Q: The target is a CBS domain-containing protein: MTTARDIMTPDVTCVGEKETLSAAAHRMADLGVGSLPICGDDDRLKGMITDRDIVVKALAQDRDPGQITAGELGQGKPVTIGADDDVAEILRTMSDHKVRRLPVIDGHRLVGIVAVADVARALPDRPVGDLIDAISEA

The starting antibody Fv, numbered sequentially along each chain, is: VH: QVQLQQPGADLVRPGVSVKLSCKASGYTLTGNSMNWVKQRPGQGLEWIGMINTNDGRTRLSQKFKDKATLTVDKSSSTAYMQLSSPTSEDSAVYYCARLDAKIYVLAYWGQGTLVTVSA VL: DIVLTQSPASLTVSLGQRATISCRASKSLEVLSKNYLEWYQQKPGQPPKLLIYRASTLQSGIPARFSGSGSRTDFTLTINPVEADDVATYYCQQQLVYPLTFGGGTKLEIK

Predicted structure:
């Protein structure tokens, strides 16, 4: 059985709760990704921050991203996947929440990230194609 | 229309590797994988694996990881499956099959090659 | 691996009757109301022929007397009415995860 642990990228780069949106944006640019997990001082996942969040929740509101922390925007429960959840559950979770990246959790620990590319390498073409269709903006 | 051409039969000595071919013709479809399926006489169908015809990436079922090697020659539009160290348990019909580009299911099948491993 | 269990292993019906073939999956094949299960027909000496995909969608060129139903783990192929040309072995197959797997087959015969 193929699980999130089997297909994930295990080296996770976080942004800290107290880091600014500007720092998050720089890290997204350096890594070439559109989202990063927000991690606390206790190394636990506190949320996710996306480039869309920065545009919509800061720039569009005439707020300075150098003065807003990732923790401020990352309130609420992040969408995650368990490390031992199978790829069918990954498909369902990505499709239901329209997300392209899922933090992988083992107990209380963030152990990796699953992106659509990881799923595409692991699954047959039809369910991957349907995933891509489902996560596209309506 | 897509057609997949396979030789009808191949008689093989035990332990002597055999390379089965599957030639695609009528190709205007963009399906990215060639699949291989085994069927022993009077038995059901068993997926062996697939090869992405664009980049050569393969996936094999666990049972066939040390038995089958999948390759493709894009210039001749031919996919190959090599069976290593054949035994009597490898005597079967072997099909190649390709996804339909619109519905992404195995809709195009070759006629199959009957491999007989002599005792 | 997802195991597909077909029942019955063989089925004998009269011409004009309804034939019903069951396929049970060891795990759900449903993601967001789509079921990744196919049905194939195979006659002796021939490759499998696609009848139905995604549990219930009839393949182009297949007669409407073939239909598929079910979801998640329980799927049914129905042939109604059965004709002489339908003597074959029928297989279900899943395409949600690798390895792709097939049911054990159901042999249909006519009285």
């Amino acid at each position: 059985m193929t699980t999130a642990r089997d297909i994930m990228t295990p080296d996770v780069t976080c942004v800290g709760e107290k880091e600014t949106l500007s720092a998050a944006a720089h890290r997204m640019a350096d890594l070439g990704v559109g989202s990063l997990p927000i991690c606390g001082d206790d190394d636990r996942l506190k949320g996710m921050i996306t480039d869309r969040d920065i545009v919509v929740k800061a720039l569009a509101q005439d707020r300075d991203p150098g003065q807003i922390t990732a923790g401020e925007l990352g309130q609420g429960k992040p969408v995650t996947i368990g490390a031992d959840d199978d790829v069918a559950e990954i498909l369902r979770t990505m499709s239901d929440h329209k997300v392209r990246r899922l933090p992988v959790i083992d107990g209380h620990r963030l152990v990796g990230i699953v992106a659509v590319a990881d799923v595409a390498r692991a699954l047959p073409d039809r369910p991957v194609g349907d995933l891509i269709d489902a996560i596209s903006e309506a | 229309q897509v057609q997949l051409q396979q030789p009808g039969a191949d008689l093989v000595r035990p332990g002597v590797s055999v390379k089965l071919s599957c030639k695609a013709s009528g190709y205007t479809l963009t399906g990215n994988s060639m699949n291989w399926v085994k069927q022993r006489p009077g038995q059901g169908l068993e997926w062996i694996g697939m090869i992405n015809t664009n980049d050569g990436r393969t996936r094999l079922s666990q049972k066939f990881k040390d038995k089958a090697t999948l390759t493709v020659d894009k210039s001749s539009s031919t996919a190959y499956m090599q069976l290593s160290s054949p035994t009597s348990e490898d005597s079967a019909v072997y099909y190649c099959a390709r996804l339909d580009a619109k519905i992404y299911v195995l809709a195009y099948w070759g006629q199959g090659t009957l491999v007989t491993v002599s005792a | 691996d997802i195991v597909l269990t077909q029942s019955p292993a063989s089925l004998t019906v009269s011409l004009g009757q309804r034939a019903t073939i069951s396929c049970r999956a060891s795990k759900s094949l449903e993601v967001l109301s789509k079921n990744y299960l196919e049905w194939y027909q195979q006659k002796p000496g021939q490759p499998p022929k696609l009848l139905i995909y995604r549990a219930s969608t009839l393949q182009s060129g297949i007669p409407a007397r073939f239909s598929g139903s079910g979801s998640r783990t329980d799927f049914t192929l129905t042939i109604n009415p059965v004709e002489a040309d339908d003597v074959a072995t029928y297989y279900c197959q899943q395409q949600l995860v690798y390895p792709l797997t097939f049911g054990g087959g159901t042999k249909l015969e006519i009285k």

A: All structures and binding effects here are model predictions, and experiments might show something different.

Q: What does H:Y104L + L:Y98W do?

A: Predicted binding is stronger, and this mutant becomes the current lead. In CDR-H3, H:Leu104 rests against the target's Asp125 and Arg126, as the tyrosine does. In CDR-L3, L:Trp98 gives up the tyrosine's contact with target Ala122, keeps Leu123 and Pro124, and adds a hydrogen bond to the Leu123 backbone. An indole can both cover a nonpolar loop and donate a hydrogen bond, which may help, though neither mutation is tested alone.

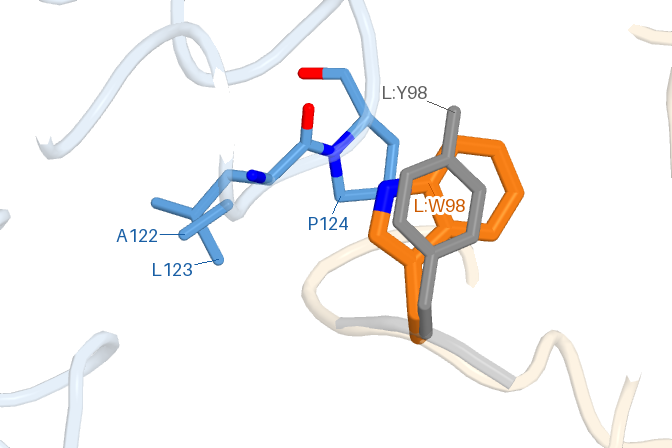
L:Y98W beside target Ala122, Leu123 and Pro124, with the old side chain gray, the new one orange and target residues blue. Each close-up shows one of several predicted models, with close polar atoms joined by dashes; only those that persist from model to model count as bonds in the text.

Q: What about H:L104W + L:L96Y + L:W98L?

A: The calculation strongly disfavors it. The lead's contacts from H:Leu104, from L:Trp98 and from L:Leu96, which lies against target Pro127, give way to a complex that cannot be placed reliably. Crowding or loss of the indole could be responsible, but there are no dependable contacts to tell.

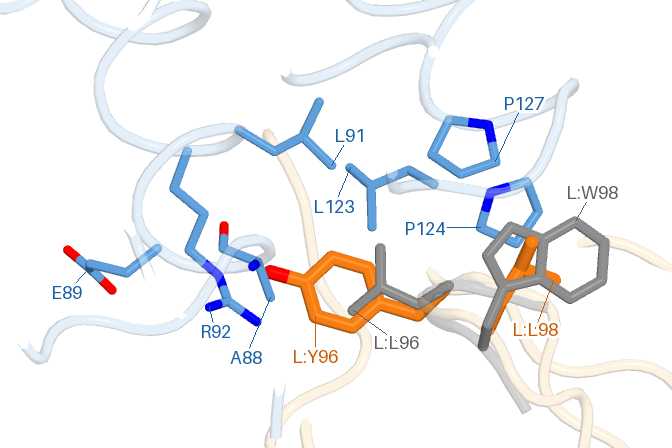
L:W98L and L:L96Y, overlaid on the earlier design's pose, near target Leu91, Leu123, Pro124 and Pro127.

Q: And H:L104Y + L:K34F?

A: This pair is predicted to impair binding. H:Tyr104 meets the same target residues as leucine. In CDR-L1, phenylalanine still touches target Asp130 but cannot form the salt bridge of L:Lys34. A nonpolar ring is a poor partner for a carboxylate, although either mutation could carry the cost.

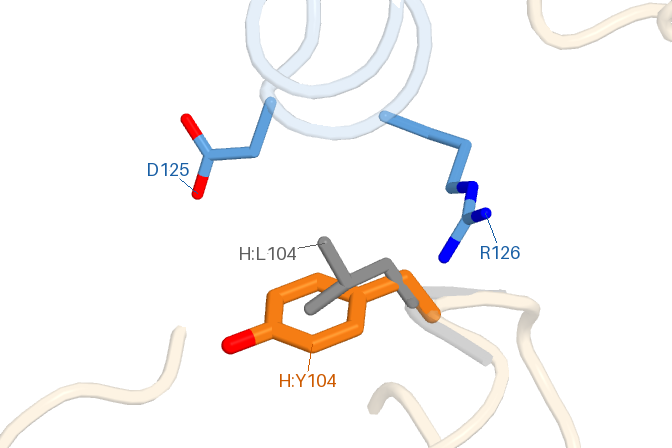
H:L104Y beside target Asp125 and Arg126.

Q: Does L:L32I make a difference?

A: Predicted binding is essentially unchanged. This CDR-L1 side chain shifts from Ser95 to Arg92 along a target helix, and L:Leu100 settles against target Pro124. One aliphatic residue seems to serve as well as the other.

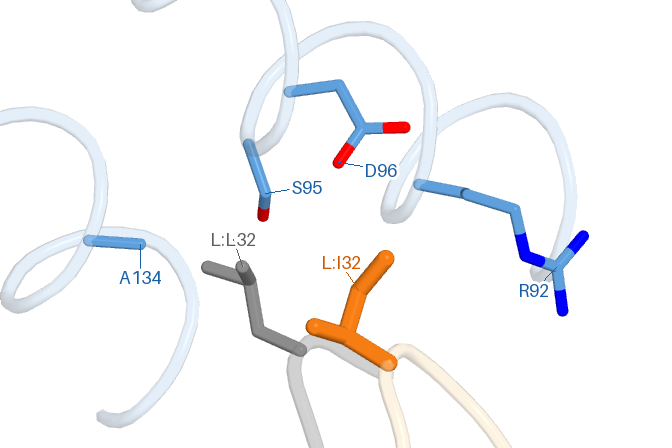
L:L32I near target Arg92, Ser95 and Asp96.

Q: What happens with L:Y36A?

A: The calculation is about neutral. L:Tyr36, in CDR-L1, covers target Arg126, Pro127 and Asp130 and hydrogen-bonds to Asp130, while alanine makes no lasting contact. The salt bridges from L:Lys27 to target Asp86 and L:Lys34 to Asp130 also go, as does a backbone hydrogen bond from L:Glu30 to target Arg92. Perhaps in compensation, L:Leu32 reaches target Asp130 and Leu131, and L:Gln95 reaches Arg126. The lead keeps its tyrosine.

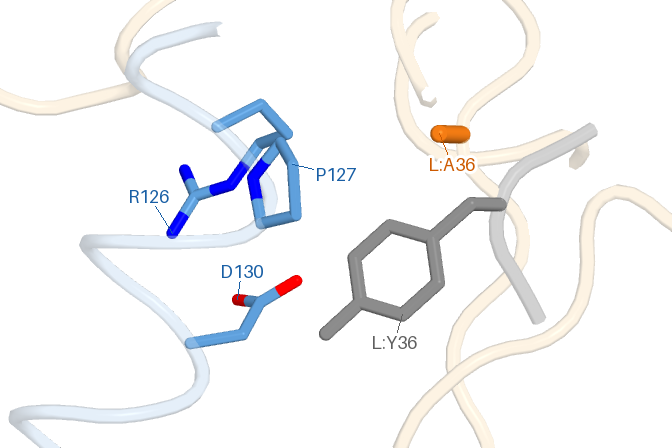
L:Y36A beside target Arg126, Pro127 and Asp130.

Q: How does H:K102D + H:L104Y + L:W98Y fare?

A: It is predicted to destabilize the complex. H:Asp102 in CDR-H3 only grazes target Arg126, like the lysine, so the opposite charge yields no salt bridge. H:Tyr104 keeps Arg126 but loses Asp125. L:Tyr98 regains target Ala122 and loses the hydrogen bond to Leu123, while L:Leu96 picks up Ala88. Two of these mutations undo the earlier gain, which may account for the decline.

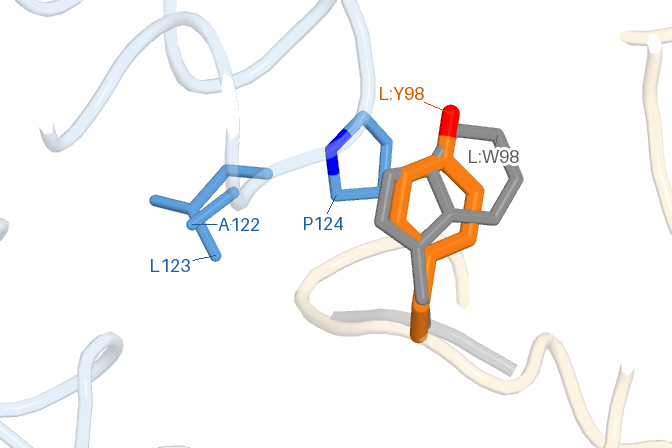
L:W98Y beside target Ala122, Leu123 and Pro124.

Q: What comes of H:N54G + L:L32G?

A: Little changes in predicted binding. H:Asn54, in CDR-H2, has no steady contact with the target, nor does its replacement. L:Gly32 loses target Ser95 and just brushes Asp96, and L:Arg54 stops leaning on target Arg126. Neither lost contact appears to be worth much.

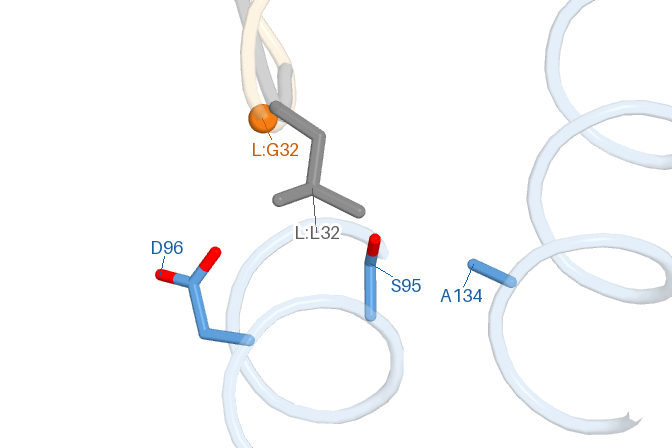
L:L32G near target Ser95, Asp96 and Ala134.

Q: And H:M34I + L:L32G + L:K34V?

A: The calculation neither favors nor disfavors it, so the lead stands. Heavy position 34, in CDR-H1, makes no lasting target contact with either residue. L:Gly32 again loses target Ser95, and L:Val34 hardly reaches Asp130. The L:Lys34 salt bridge thus looks dispensable, and its loss alone is unlikely to explain the mutant with phenylalanine there.

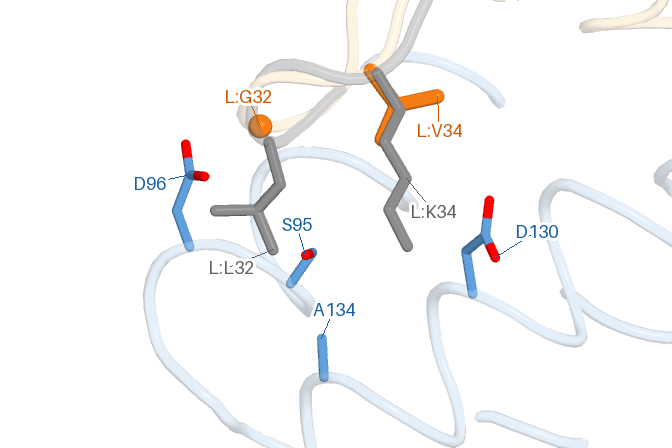
L:L32G and L:K34V near target Ser95, Asp96 and Asp130.

Q: What is the effect of L:L100M?

A: Predicted binding is weaker. L:Leu100, in CDR-L3, only skims target Pro124, and methionine loses even that. So small a contact hardly explains the result; the branched leucine may help support the loop.

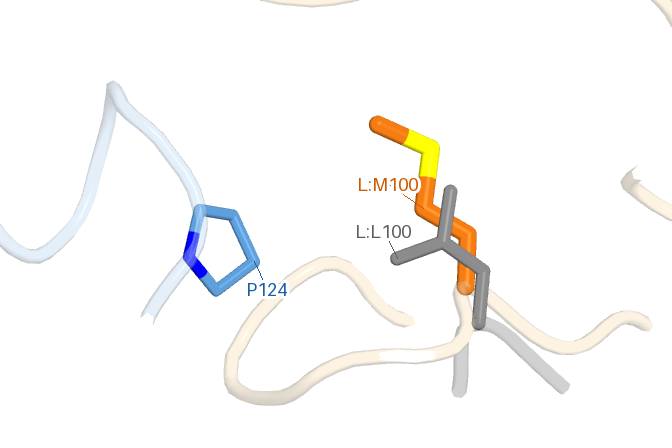
L:L100M near target Pro124.

Q: What does L:R54Y do?

A: It is predicted to stabilize the complex, and the mutant becomes the current lead. L:Arg54, in CDR-L2, puts a positive charge beside the target's positive Arg126. Tyrosine stays against Arg126 and hydrogen-bonds to both it and Asp130. Since this is the only mutation, the gain belongs to it, probably through relieved repulsion and the new bonds. Nearby, L:Val31 gains target Ala88, L:Leu32 moves from Ser95 to Asp130 and Leu131, and the L:Lys34 salt bridge drops out.

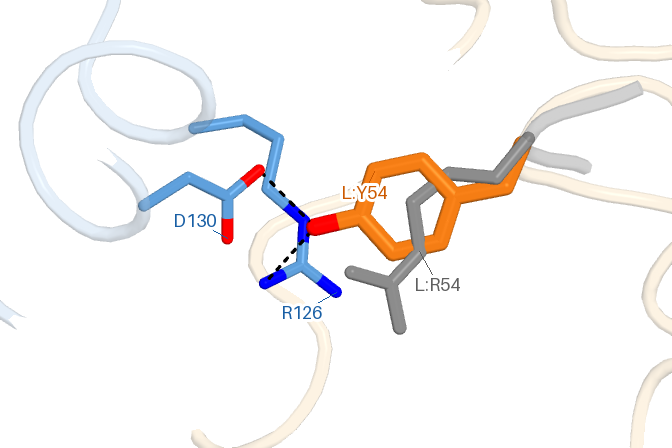
L:R54Y beside target Arg126 and Asp130.

Q: How about H:I103W + H:L104I + L:L96F?

A: The calculation favors this mutant, which takes over as the current lead. Where L:Leu96 touches target Pro127, phenylalanine spans Ala88, Leu91 and Pro127, a nonpolar patch across two helices. L:Glu38 also gains a salt bridge to target Arg126.

There are losses too. H:Trp103 has no steady contact, giving up a backbone hydrogen bond to Arg126. H:Ile104 keeps Arg126, but both it and H:Leu99 lose target Asp125, and L:Tyr54 no longer hydrogen-bonds to Arg126. The wider nonpolar contact and new salt bridge plausibly outweigh these, though no single mutation can be credited.

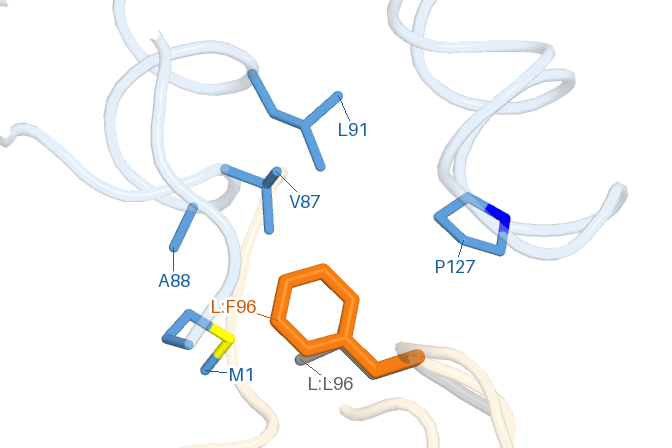
L:L96F among target Val87, Ala88, Leu91 and Pro127.

Q: What follows from L:L32Y + L:Y54W?

A: Predicted binding is much weaker. In the lead, L:Leu32 nestles against target Leu91, Asp130 and Leu131, while L:Tyr54 lies along Arg126 and hydrogen-bonds to Asp130. The mutant has no trustworthy binding geometry, so overcrowding by the larger side chains is only a guess.

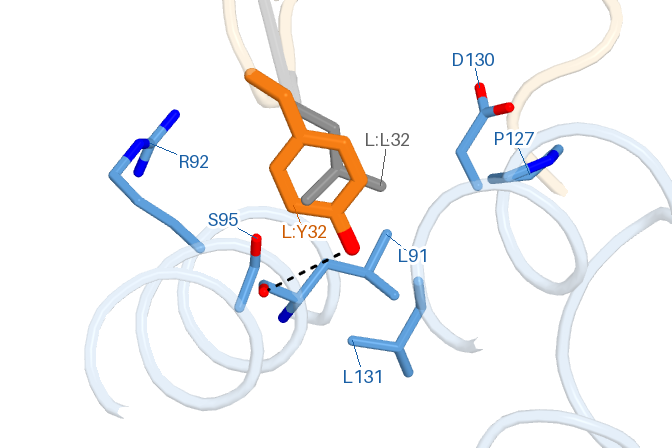
L:L32Y near target Leu91, Asp130 and Leu131.

Q: And L:Y36M + L:Y54D + L:V97D?

A: This combination is predicted to destabilize the complex greatly. L:Asp54 forms a salt bridge with target Arg126, but both tyrosine hydrogen bonds to Asp130 vanish, and L:Met36 retains only Arg126. In CDR-L3, L:Asp97 trades valine's contact with target Leu123 for glancing ones along Ala122 to Pro124, a poor setting for a charge.

L:Val31 slips from target Ala88 and Leu91 to Pro127, L:Leu32 loses Leu91, and L:Lys34 approaches the like-charged Arg126, which L:Gln95 now touches. One new salt bridge apparently cannot offset this disruption.

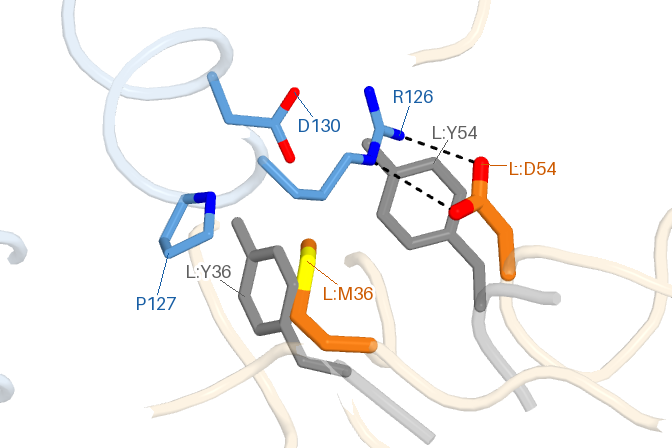
L:Y36M and L:Y54D beside target Arg126, Pro127 and Asp130.

Q: What about L:Y36W + L:Y53Q?

A: It is predicted to impair binding severely. L:Trp36 covers the same three target residues as tyrosine but lacks the hydrogen bond to Asp130. Framework residue L:Gln53 contacts target Arg126 more fully than its tyrosine predecessor. L:Tyr54 also loses its bond to Asp130, and L:Leu32 loses Leu131. Since alanine at light position 36 is tolerated in an earlier lead, the trouble may be bulk unsettling its neighbors, or the framework mutation.

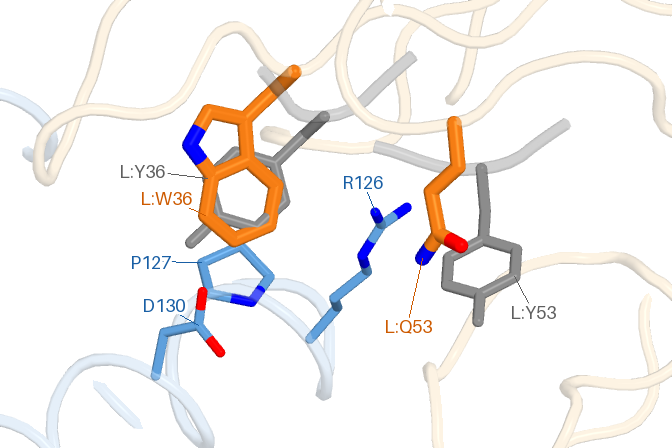
L:Y36W and L:Y53Q beside target Arg126, Pro127 and Asp130.

Q: Which design comes out best overall?

A: The one carrying H:I103W + H:Y104I + L:R54Y + L:L96F + L:Y98W. Its interface is confidently modelled, and its predicted binding is far stronger than the starting design's: VH: QVQLQQPGADLVRPGVSVKLSCKASGYTLTGNSMNWVKQRPGQGLEWIGMINTNDGRTRLSQKFKDKATLTVDKSSSTAYMQLSSPTSEDSAVYYCARLDAKWIVLAYWGQGTLVTVSA VL: DIVLTQSPASLTVSLGQRATISCRASKSLEVLSKNYLEWYQQKPGQPPKLLIYYASTLQSGIPARFSGSGSRTDFTLTINPVEADDVATYYCQQQFVWPLTFGGGTKLEIK

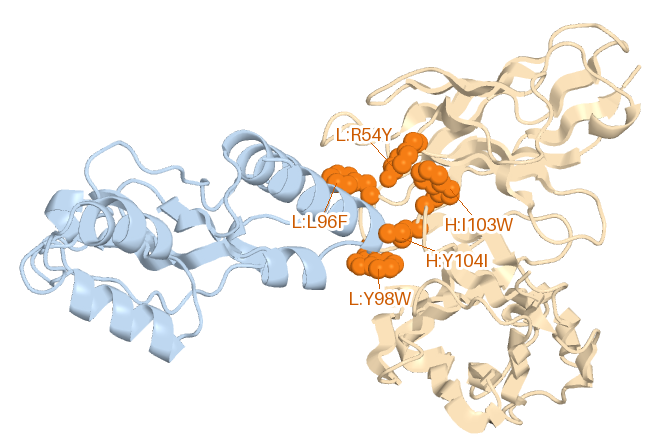
The final complex, with the target pale blue, the binder pale orange and side chains that differ from the start as orange spheres.

Q: What does this target want from a binder?

A: The predictions favor nonpolar cover for target Ala88, Leu91 and Pro127, supplied by L:Phe96 with aliphatic help from L:Val31 and L:Leu32. The target's Leu123 and Pro124 loop suits L:Val97, L:Leu100 and L:Trp98, the last adding a hydrogen bond to the backbone. H:Arg59 likewise bonds to the backbone of target Arg121.

Around target Arg126 and Asp130, the clearest preference is tyrosine over arginine at light position 54. L:Tyr36, L:Glu38, an aliphatic residue at heavy position 104 and a restored L:Lys34 salt bridge complete that site, although L:Tyr36 and L:Lys34 can each be replaced in an earlier lead.

The calculation argues against positive charge at light position 54 and methionine at light position 100. On the less certain evidence of combined mutations, it also disfavors bulkier rings at light positions 32, 36 and 54, a charge at light position 97, and changes that cost both tyrosine hydrogen bonds to target Asp130.